# Reading a nanobody interface on a MarR-type protein

The starting design is a 120-residue nanobody modelled against an HTH marR-type domain-containing protein from Phascolarctobacterium. Nothing was measured in a lab: every structure and outcome is a computational prediction.

Target sequence: MTHKLPIDAIKTLLIACHEAKRVVELQPPLPEGLTPGNLKVLDYIEYLERTAQPPKVSDIADLLQVTRPGITRLVGELQAINVIEKFSDEQDKRIVRLRMTDAGRKIHAYYIEQYHGWLATQLTDISEADINTTAATIAKLYQTMSTHKPALQGHAPTIRKRKEKNND

Starting nanobody: EVQLVESGGGLVQPGGSLRLSCAASGFTISGYRMAWFRQAPGKEREFVAESRSGGSPNYGASVVGRFTMSRDDSKNTVYLQMNSLRAEDTAVYYCAARFGFLYGGGFAYWGQGTLVTVSS

Co-folded model of the target and the binder:
Amino acid sequence: MTHKLPIDAIKTLLIACHEAKRVVELQPPLPEGLTPGNLKVLDYIEYLERTAQPPKVSDIADLLQVTRPGITRLVGELQAINVIEKFSDEQDKRIVRLRMTDAGRKIHAYYIEQYHGWLATQLTDISEADINTTAATIAKLYQTMSTHKPALQGHAPTIRKRKEKNND
Amino acid sequence: EVQLVESGGGLVQPGGSLRLSCAASGFTISGYRMAWFRQAPGKEREFVAESRSGGSPNYGASVVGRFTMSRDDSKNTVYLQMNSLRAEDTAVYYCAARFGFLYGGGFAYWGQGTLVTVSS
Repeated sequence: MTHKLPIDAIKTLLIACHEAKRVVELQPPLPEGLTPGNLKVLDYIEYLERTAQPPKVSDIADLLQVTRPGITRLVGELQAINVIEKFSDEQDKRIVRLRMTDAGRKIHAYYIEQYHGWLATQLTDISEADINTTAATIAKLYQTMSTHKPALQGHAPTIRKRKEKNND
Repeated sequence: EVQLVESGGGLVQPGGSLRLSCAASGFTISGYRMAWFRQAPGKEREFVAESRSGGSPNYGASVVGRFTMSRDDSKNTVYLQMNSLRAEDTAVYYCAARFGFLYGGGFAYWGQGTLVTVSS
């Protein structure tokens, strides 16, 4: 039916994406040693422990779409603060898996479960359908922008800086 | 219209096998994490398997080693091969999809389910 969105709707969408970054920055401050990056890894380890089995580093790298060296660093950070530990797979001792420590479970409960629980009580006028539509729209936008280059006409306009100093 | 349609359910004896299919329409599965869930009567919905394009599937503890999930992105379809079936596997099996960037969030699309009965 409608295949071309009005330009004002495109502006709305892109401005909303910018505002979403500010929303993410409102998350609670984290204690020393914990970063948004390594907390995400801890959350993923909890997810896999609960739904499948304790993951290998390669499982985490694949599912988070992060390089193996990047995941190894984040795992090392979590080990250094004693929130995860490595252990050998019982059936294949060459396989190293990751699990949360008791301290890691407390961190996850406080910074993930309680915070998400609190936020859920605050979002009384947002439906699950709204959330699903929002995520779908972001996914479609990301897919399009990451796989297609803009077909802009002509050369990009030249931008010149003004002279900063006057001889006045 | 987005739809996920499961098929292949039925009655099977313990120790038997079934292969479930889930055909997607209205979107392309290549950008999505596709999953299987199941719900037995009177029980909570249980995670069975999940796979993203190009990744190895992960499985629920109760089915690992017995079930194999696969996907054919060119046919917009996912499959669940269920081997060594047990009475406890009796449930309605659901196909679900979530966006590829969601590693722990909810699922945006759900099928209506296909019944698998394992009678002892």

Residues are numbered sequentially along each chain, not by an antibody scheme. The binder's CDR3 lies against target helices: Y103 packs on target K40, Y44 and L64, R98 hydrogen-bonds to target Y47, and F99 and F101 cover a patch around target A135 and A139. Binder R33 (CDR1) and R52 (CDR2) hydrogen-bond to the backbone of target L63 and D62, respectively, while framework F47 rests on target T51.

Each candidate is compared with its parent, the best design so far.

## G55A and F107Y

Neither binder G55 (CDR2) nor F107 (CDR3) has a steady target contact. Would you expect G55A with F107Y to destabilise the complex?

Yes, it is likely destabilised, and no confident pose emerges. The contacts offer no explanation, though either change might disturb its loop's shape. The starting design remains the parent.

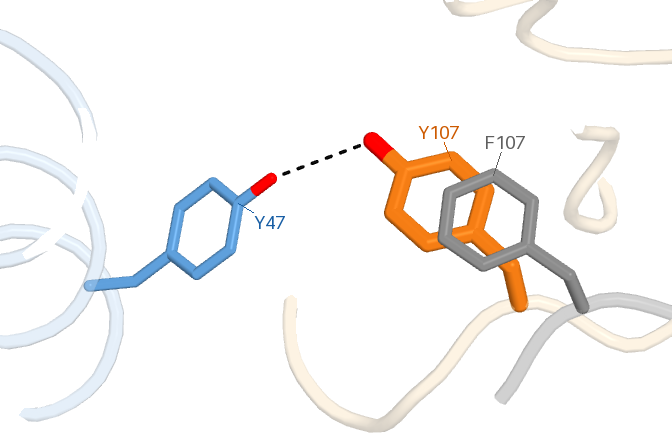
F107Y near target Y47, with the old side chain in gray, the new one in orange and target residues in blue. The close-ups each come from a single predicted structure, whose polar contacts are dashed; the text counts only contacts that most of the models share.

## Y59I and F99P

Binder Y59 (CDR2) grazes target A52 and Q53, while F99 packs on target A135, A136 and A139. What happens to predicted binding with Y59I and F99P?

It improves, and both changes are carried forward. I59 still grazes A52, P99 keeps A135 and A139, and binder A108 now packs on target N132. Proline may stiffen CDR3 in a useful shape, but neither change is tested alone.

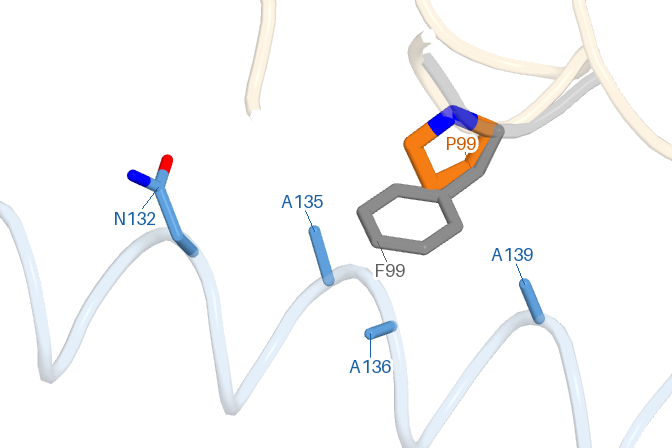
F99P with target N132, A135, A136 and A139.

## R52I and A108S

In this parent, binder R52 packs on target L63 and Q65 and hydrogen-bonds to the L63 backbone. Binder A108 (CDR3) packs on target N132. Do R52I and A108S weaken the modelled interaction?

No, it tightens, and this candidate becomes the parent. I52 keeps the packing without the hydrogen bond, while S108 only brushes N132. A compact hydrophobic side chain may suit the L63 surface, although the pair shares the credit.

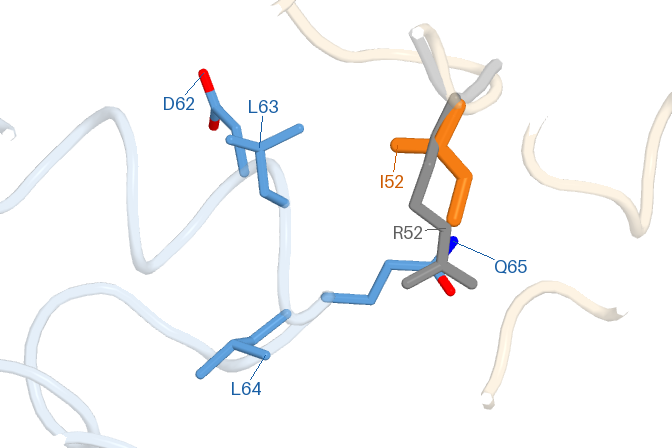
R52I with target D62, L63, L64 and Q65.

## G55A and F101A

Binder G55 grazes target D62, and F101 packs on target A135, I138 and A139. Indicate whether G55A with F101A raises, lowers or preserves predicted binding.

The pair lowers it. A55 has no steady contact, A101 sits on target Y142, and the pose shifts, breaking binder R33's bond to target L63. Alanine probably cannot fill the ring's place, though G55A may also contribute.

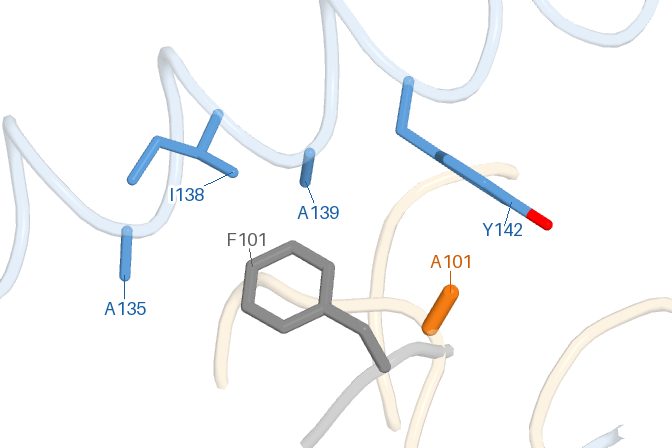
F101A with target A135, I138, A139 and Y142.

## S30D and R33L

In CDR1, binder S30 lightly touches target Q143, and R33 bonds to the target L63 backbone. Are S30D and R33L expected to improve binding, or are they a liability?

They are a large liability, leaving no reliable pose. Leucine cannot supply arginine's side-chain hydrogen bond, a plausible cause, but the added charge at position 30 could also matter.

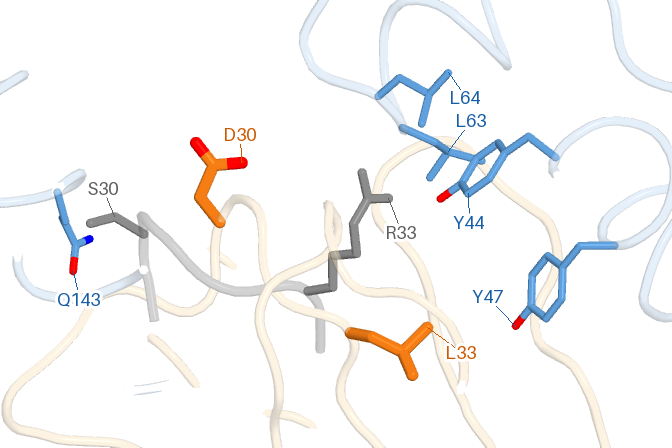
R33L and S30D with target Y44, Y47, L63, L64 and Q143.

## F101L

Binder F101 lies on target A135, I138 and A139. Would you expect F101L alone to destabilise the complex?

Yes, stability likely falls. L101 packs on target A139 and Y142 in a shifted pose, and binder R33 and R98 lose their original hydrogen bonds. Greasiness alone seems insufficient here, as the flat ring may help hold the binder in register.

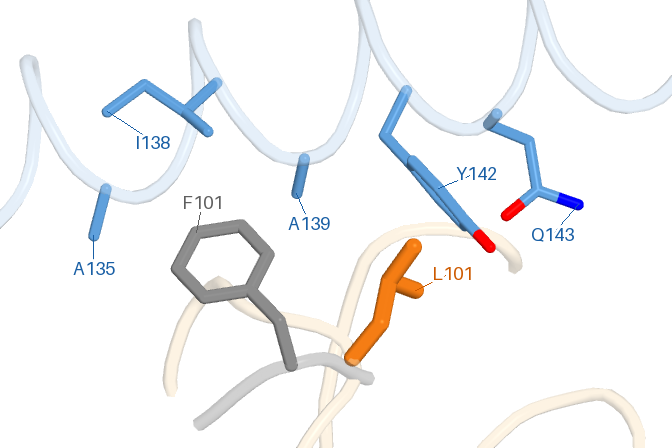
F101L with target A135, I138, A139, Y142 and Q143.

## G104V

Binder G104, in CDR3, makes no steady contact. What happens to predicted binding if we go with G104V?

It improves, and V104 joins the parent. The valine packs on target Y47 and binder N58 gains a hydrogen bond to target T51, although binder Y103 stops packing on target D43. A small branched side chain probably fills unused space beside the Y47 ring.

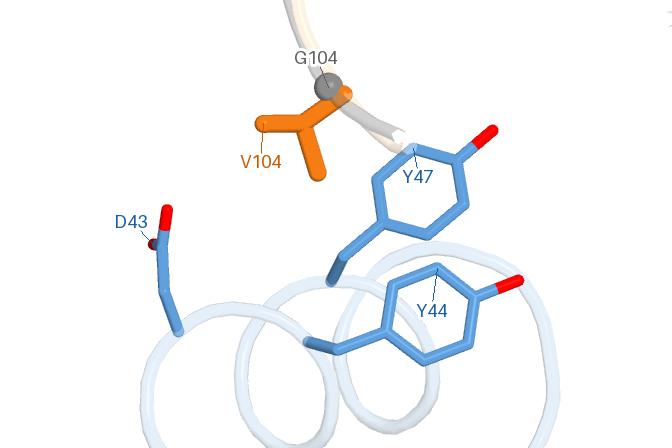
G104V with target D43, Y44 and Y47.

## R33D

Binder R33 still bonds to the target L63 backbone. Does R33D weaken the modelled interaction?

Yes, greatly, and the binder finds no convincing placement. Aspartate is short and negative and cannot donate a hydrogen bond to a backbone carbonyl. This lone change suggests that arginine's reach and donor groups matter.

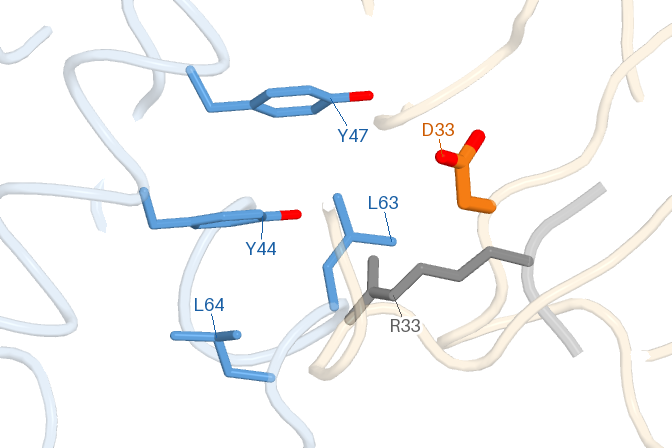
R33D with target Y44, Y47, L63 and L64.

## S56M and F101L

Binder S56 (CDR2) skims target D62 and L63, while F101 covers target A135, I138 and A139. Indicate whether S56M with F101L raises, lowers or preserves computed binding.

The pair lowers it sharply, with no dependable pose. F101L already hurt an earlier parent, and the bulkier methionine may add crowding, but its share is unknown.

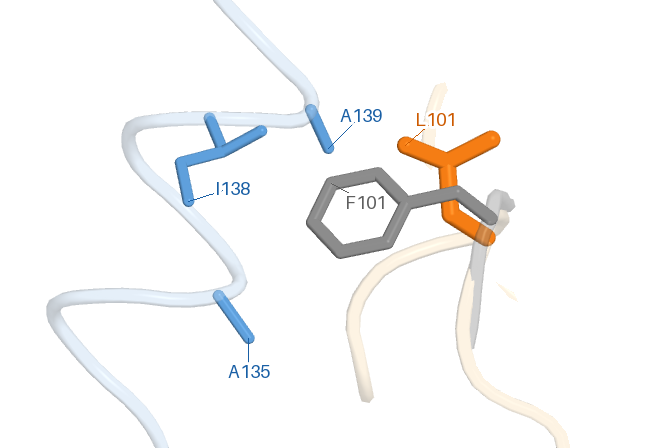
F101L with target A135, I138 and A139.

## Y32D and Y103E

Binder Y32 (CDR1) grazes target A139, and Y103 packs on target K40, Y44 and L64. Are Y32D and Y103E predicted to improve binding, or are they a liability?

They are a severe liability, and the pose becomes uncertain. Two rings give way to acids. Glutamate could in principle pair with K40, but probably makes a poor partner for Y44 and L64.

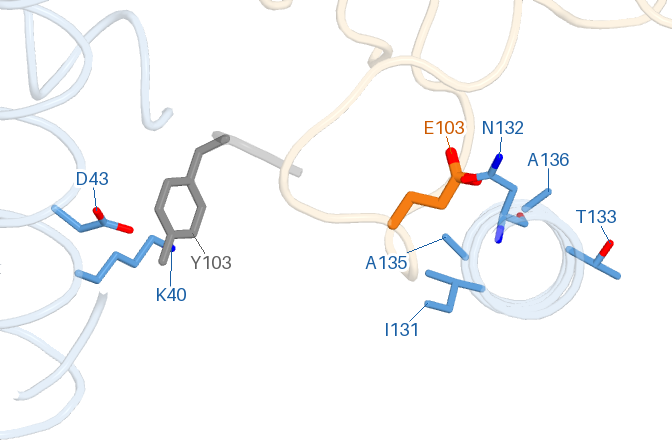
Y103E laid onto the earlier design's pose, with target residues including K40, D43, N132 and A135.

## Y103W

Binder Y103 nestles against target K40, Y44 and L64. Would you expect Y103W to destabilise the complex?

Yes, it is likely much less stable. W103 keeps those partners, adds target Y47 and hydrogen-bonds to target D43. Elsewhere, however, three binder–target contacts vanish: N58 with L63, V104 with Y47, and the A61 backbone bond with T51. The larger ring may win local contacts by displacing the rest of the binder.

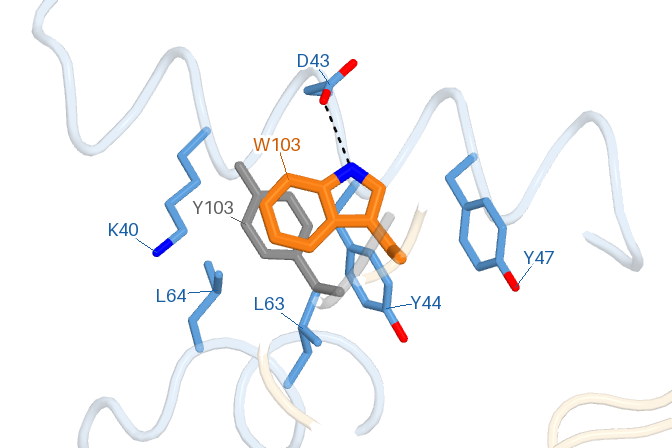
Y103W with target K40, D43, Y44, Y47, L63 and L64.

## P99A and Y103F

Binder P99 rests on target A139, and Y103 on target K40, Y44 and L64. What happens to predicted binding with P99A and Y103F?

It gets much weaker. F103 keeps the same partners, but A99 only brushes target A135 and A139. Binder N58 leaves target L63, and binder A61 loses its bond to target T51. Losing proline's rigidity, tyrosine's hydroxyl or both could be responsible.

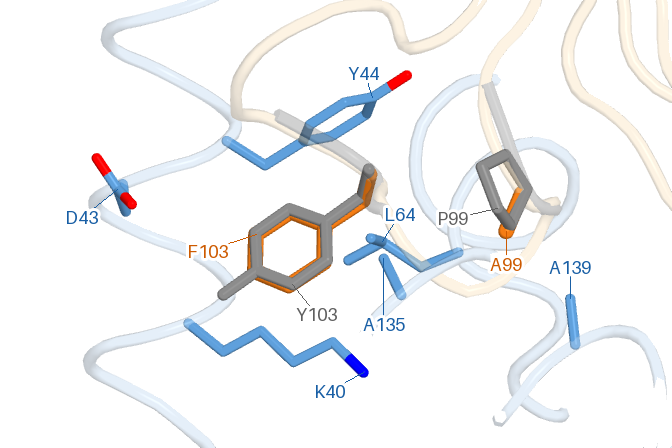
Y103F and P99A with target K40, D43, Y44, L64, A135 and A139.

## S53V and Y103V

Binder S53 (CDR2) bonds through its backbone to target Q65, and Y103 contacts target K40, Y44 and L64. Do S53V and Y103V weaken the modelled interaction?

Yes, substantially. V53 retains the backbone bond, while V103 packs on target Y44, L63 and L64 but misses K40. Binder I52 and N58 also lose packing. Valine may be too short to replace the ring, though S53V cannot be ruled out.

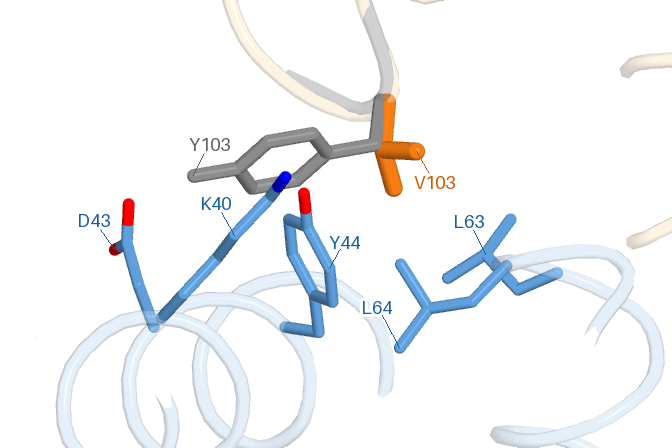
Y103V with target K40, D43, Y44, L63 and L64.

## S53N and I59G

Binder S53 has its backbone bond to target Q65, and I59 lightly touches target T51 and A52. Indicate whether S53N with I59G raises, lowers or preserves predicted binding.

The pair lowers it greatly. N53 merely grazes target D62 and L63, and G59 grazes A52. The Q65 bond disappears, as do hydrogen bonds from binder E50, N58 and A61, and a new one from binder Y103 to target D43 does not compensate. Glycine may loosen this stretch, or asparagine may reposition it.

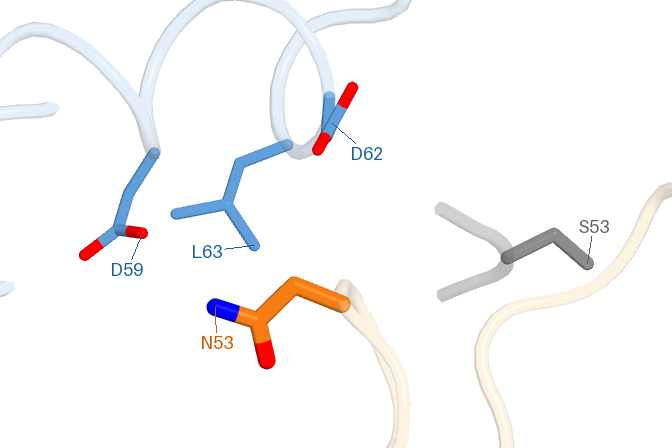
S53N with target D59, D62 and L63, the old binder laid onto the new pose.

## F101Y

Binder F101 sits on target A135, I138 and A139. Is F101Y expected to improve binding, or is it a liability?

It is a liability. Y101 keeps all three contacts and adds a hydrogen bond to the A135 backbone, so the contacts do not explain the decline. Burying a hydroxyl on this nonpolar patch may cost more than the bond returns.

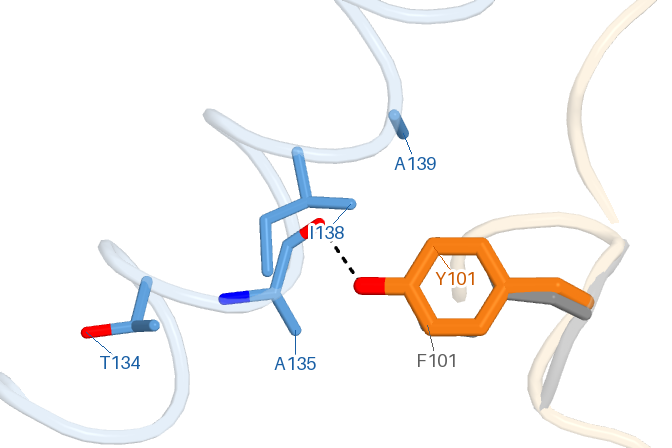
F101Y with target T134, A135, I138 and A139.

## Y109L

Binder Y109, at the end of CDR3, just reaches target A136. Would you expect Y109L to destabilise the complex?

No, stability likely stays about the same, and the parent is kept. L109 has no steady contact, suggesting that the tyrosine's light touch contributes little.

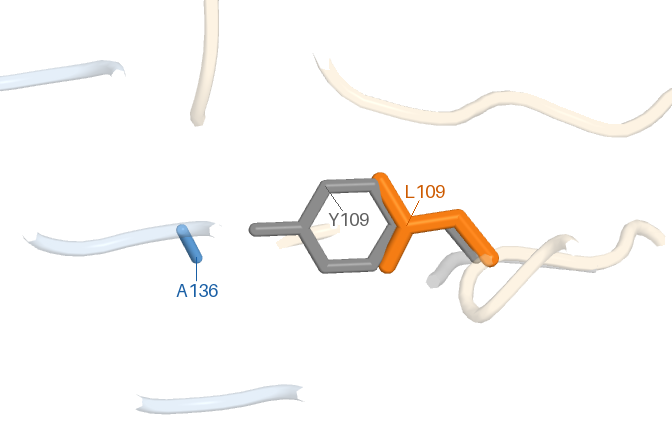
Y109L with target A136.

## R33K and E50M

Binder R33 bonds to the target L63 backbone, and E50 (CDR2) hydrogen-bonds to target Y47. What happens to predicted binding with R33K and E50M?

It gets far weaker, with no trustworthy pose. Lysine keeps the charge but lacks arginine's flat, branched donor group, and methionine is a poor hydrogen-bond acceptor. Either loss could account for the result.

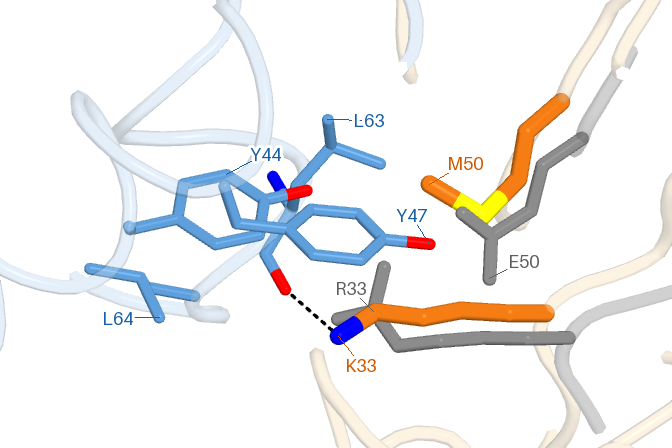
R33K and E50M with target Y44, Y47, L63 and L64.

## P99T and V104F

Binder P99 packs on target A139, and V104 on target Y47. Do P99T and V104F weaken the modelled interaction?

Yes, by a wide margin. T99 stays on A139, but F104 leaves Y47 and only skims target D43, to which binder Y103 now hydrogen-bonds. Phenylalanine may be too large for valine's niche, and losing proline may relax the loop.

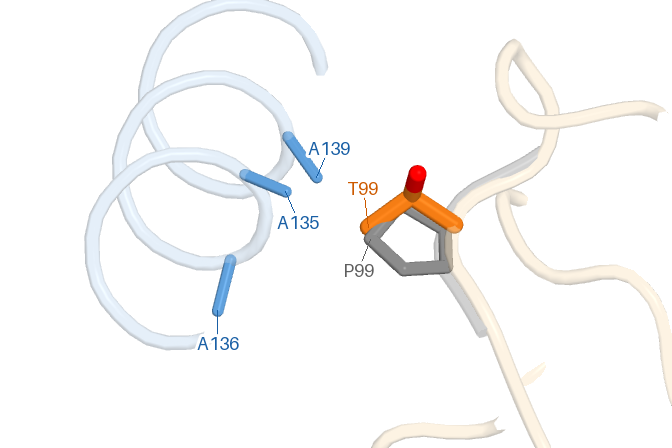
P99T with target A135, A136 and A139.

## What this target wants

The best design is the G104V candidate, which also carries R52I, Y59I, F99P and A108S. It has a confidently modelled interface and is predicted to bind far better than the start.

Final nanobody: EVQLVESGGGLVQPGGSLRLSCAASGFTISGYRMAWFRQAPGKEREFVAESISGGSPNIGASVVGRFTMSRDDSKNTVYLQMNSLRAEDTAVYYCAARPGFLYVGGFSYWGQGTLVTVSS

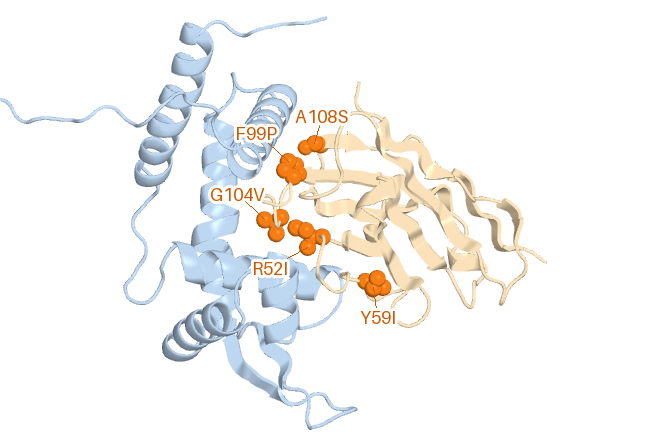
The final complex, with the target in pale blue, the binder in pale orange and side chains that differ from the start as orange spheres.

The predictions favor a closely fitted CDR3 on the binder: phenylalanine at 101 for target A135, I138 and A139, tyrosine at 103 for target K40, Y44 and L64, and a compact valine at 104 for target Y47. Proline at 99 and isoleucine at 52 belong to the favored design too, although their evidence comes from paired changes.

Around this packing, the models favor keeping the hydrogen bonds. Binder R33 reaches the target L63 backbone, binder E50 and R98 engage target Y47, binder N58 and the A61 backbone hold target T51, and the binder S53 backbone meets target Q65.

The predictions argue against replacing binder R33, putting a smaller or more polar side chain at 101, or enlarging the ring at 103. They also warn against trading the wider fit for one extra contact: Y103W and F101Y each add a hydrogen bond, and each is predicted to bind less well.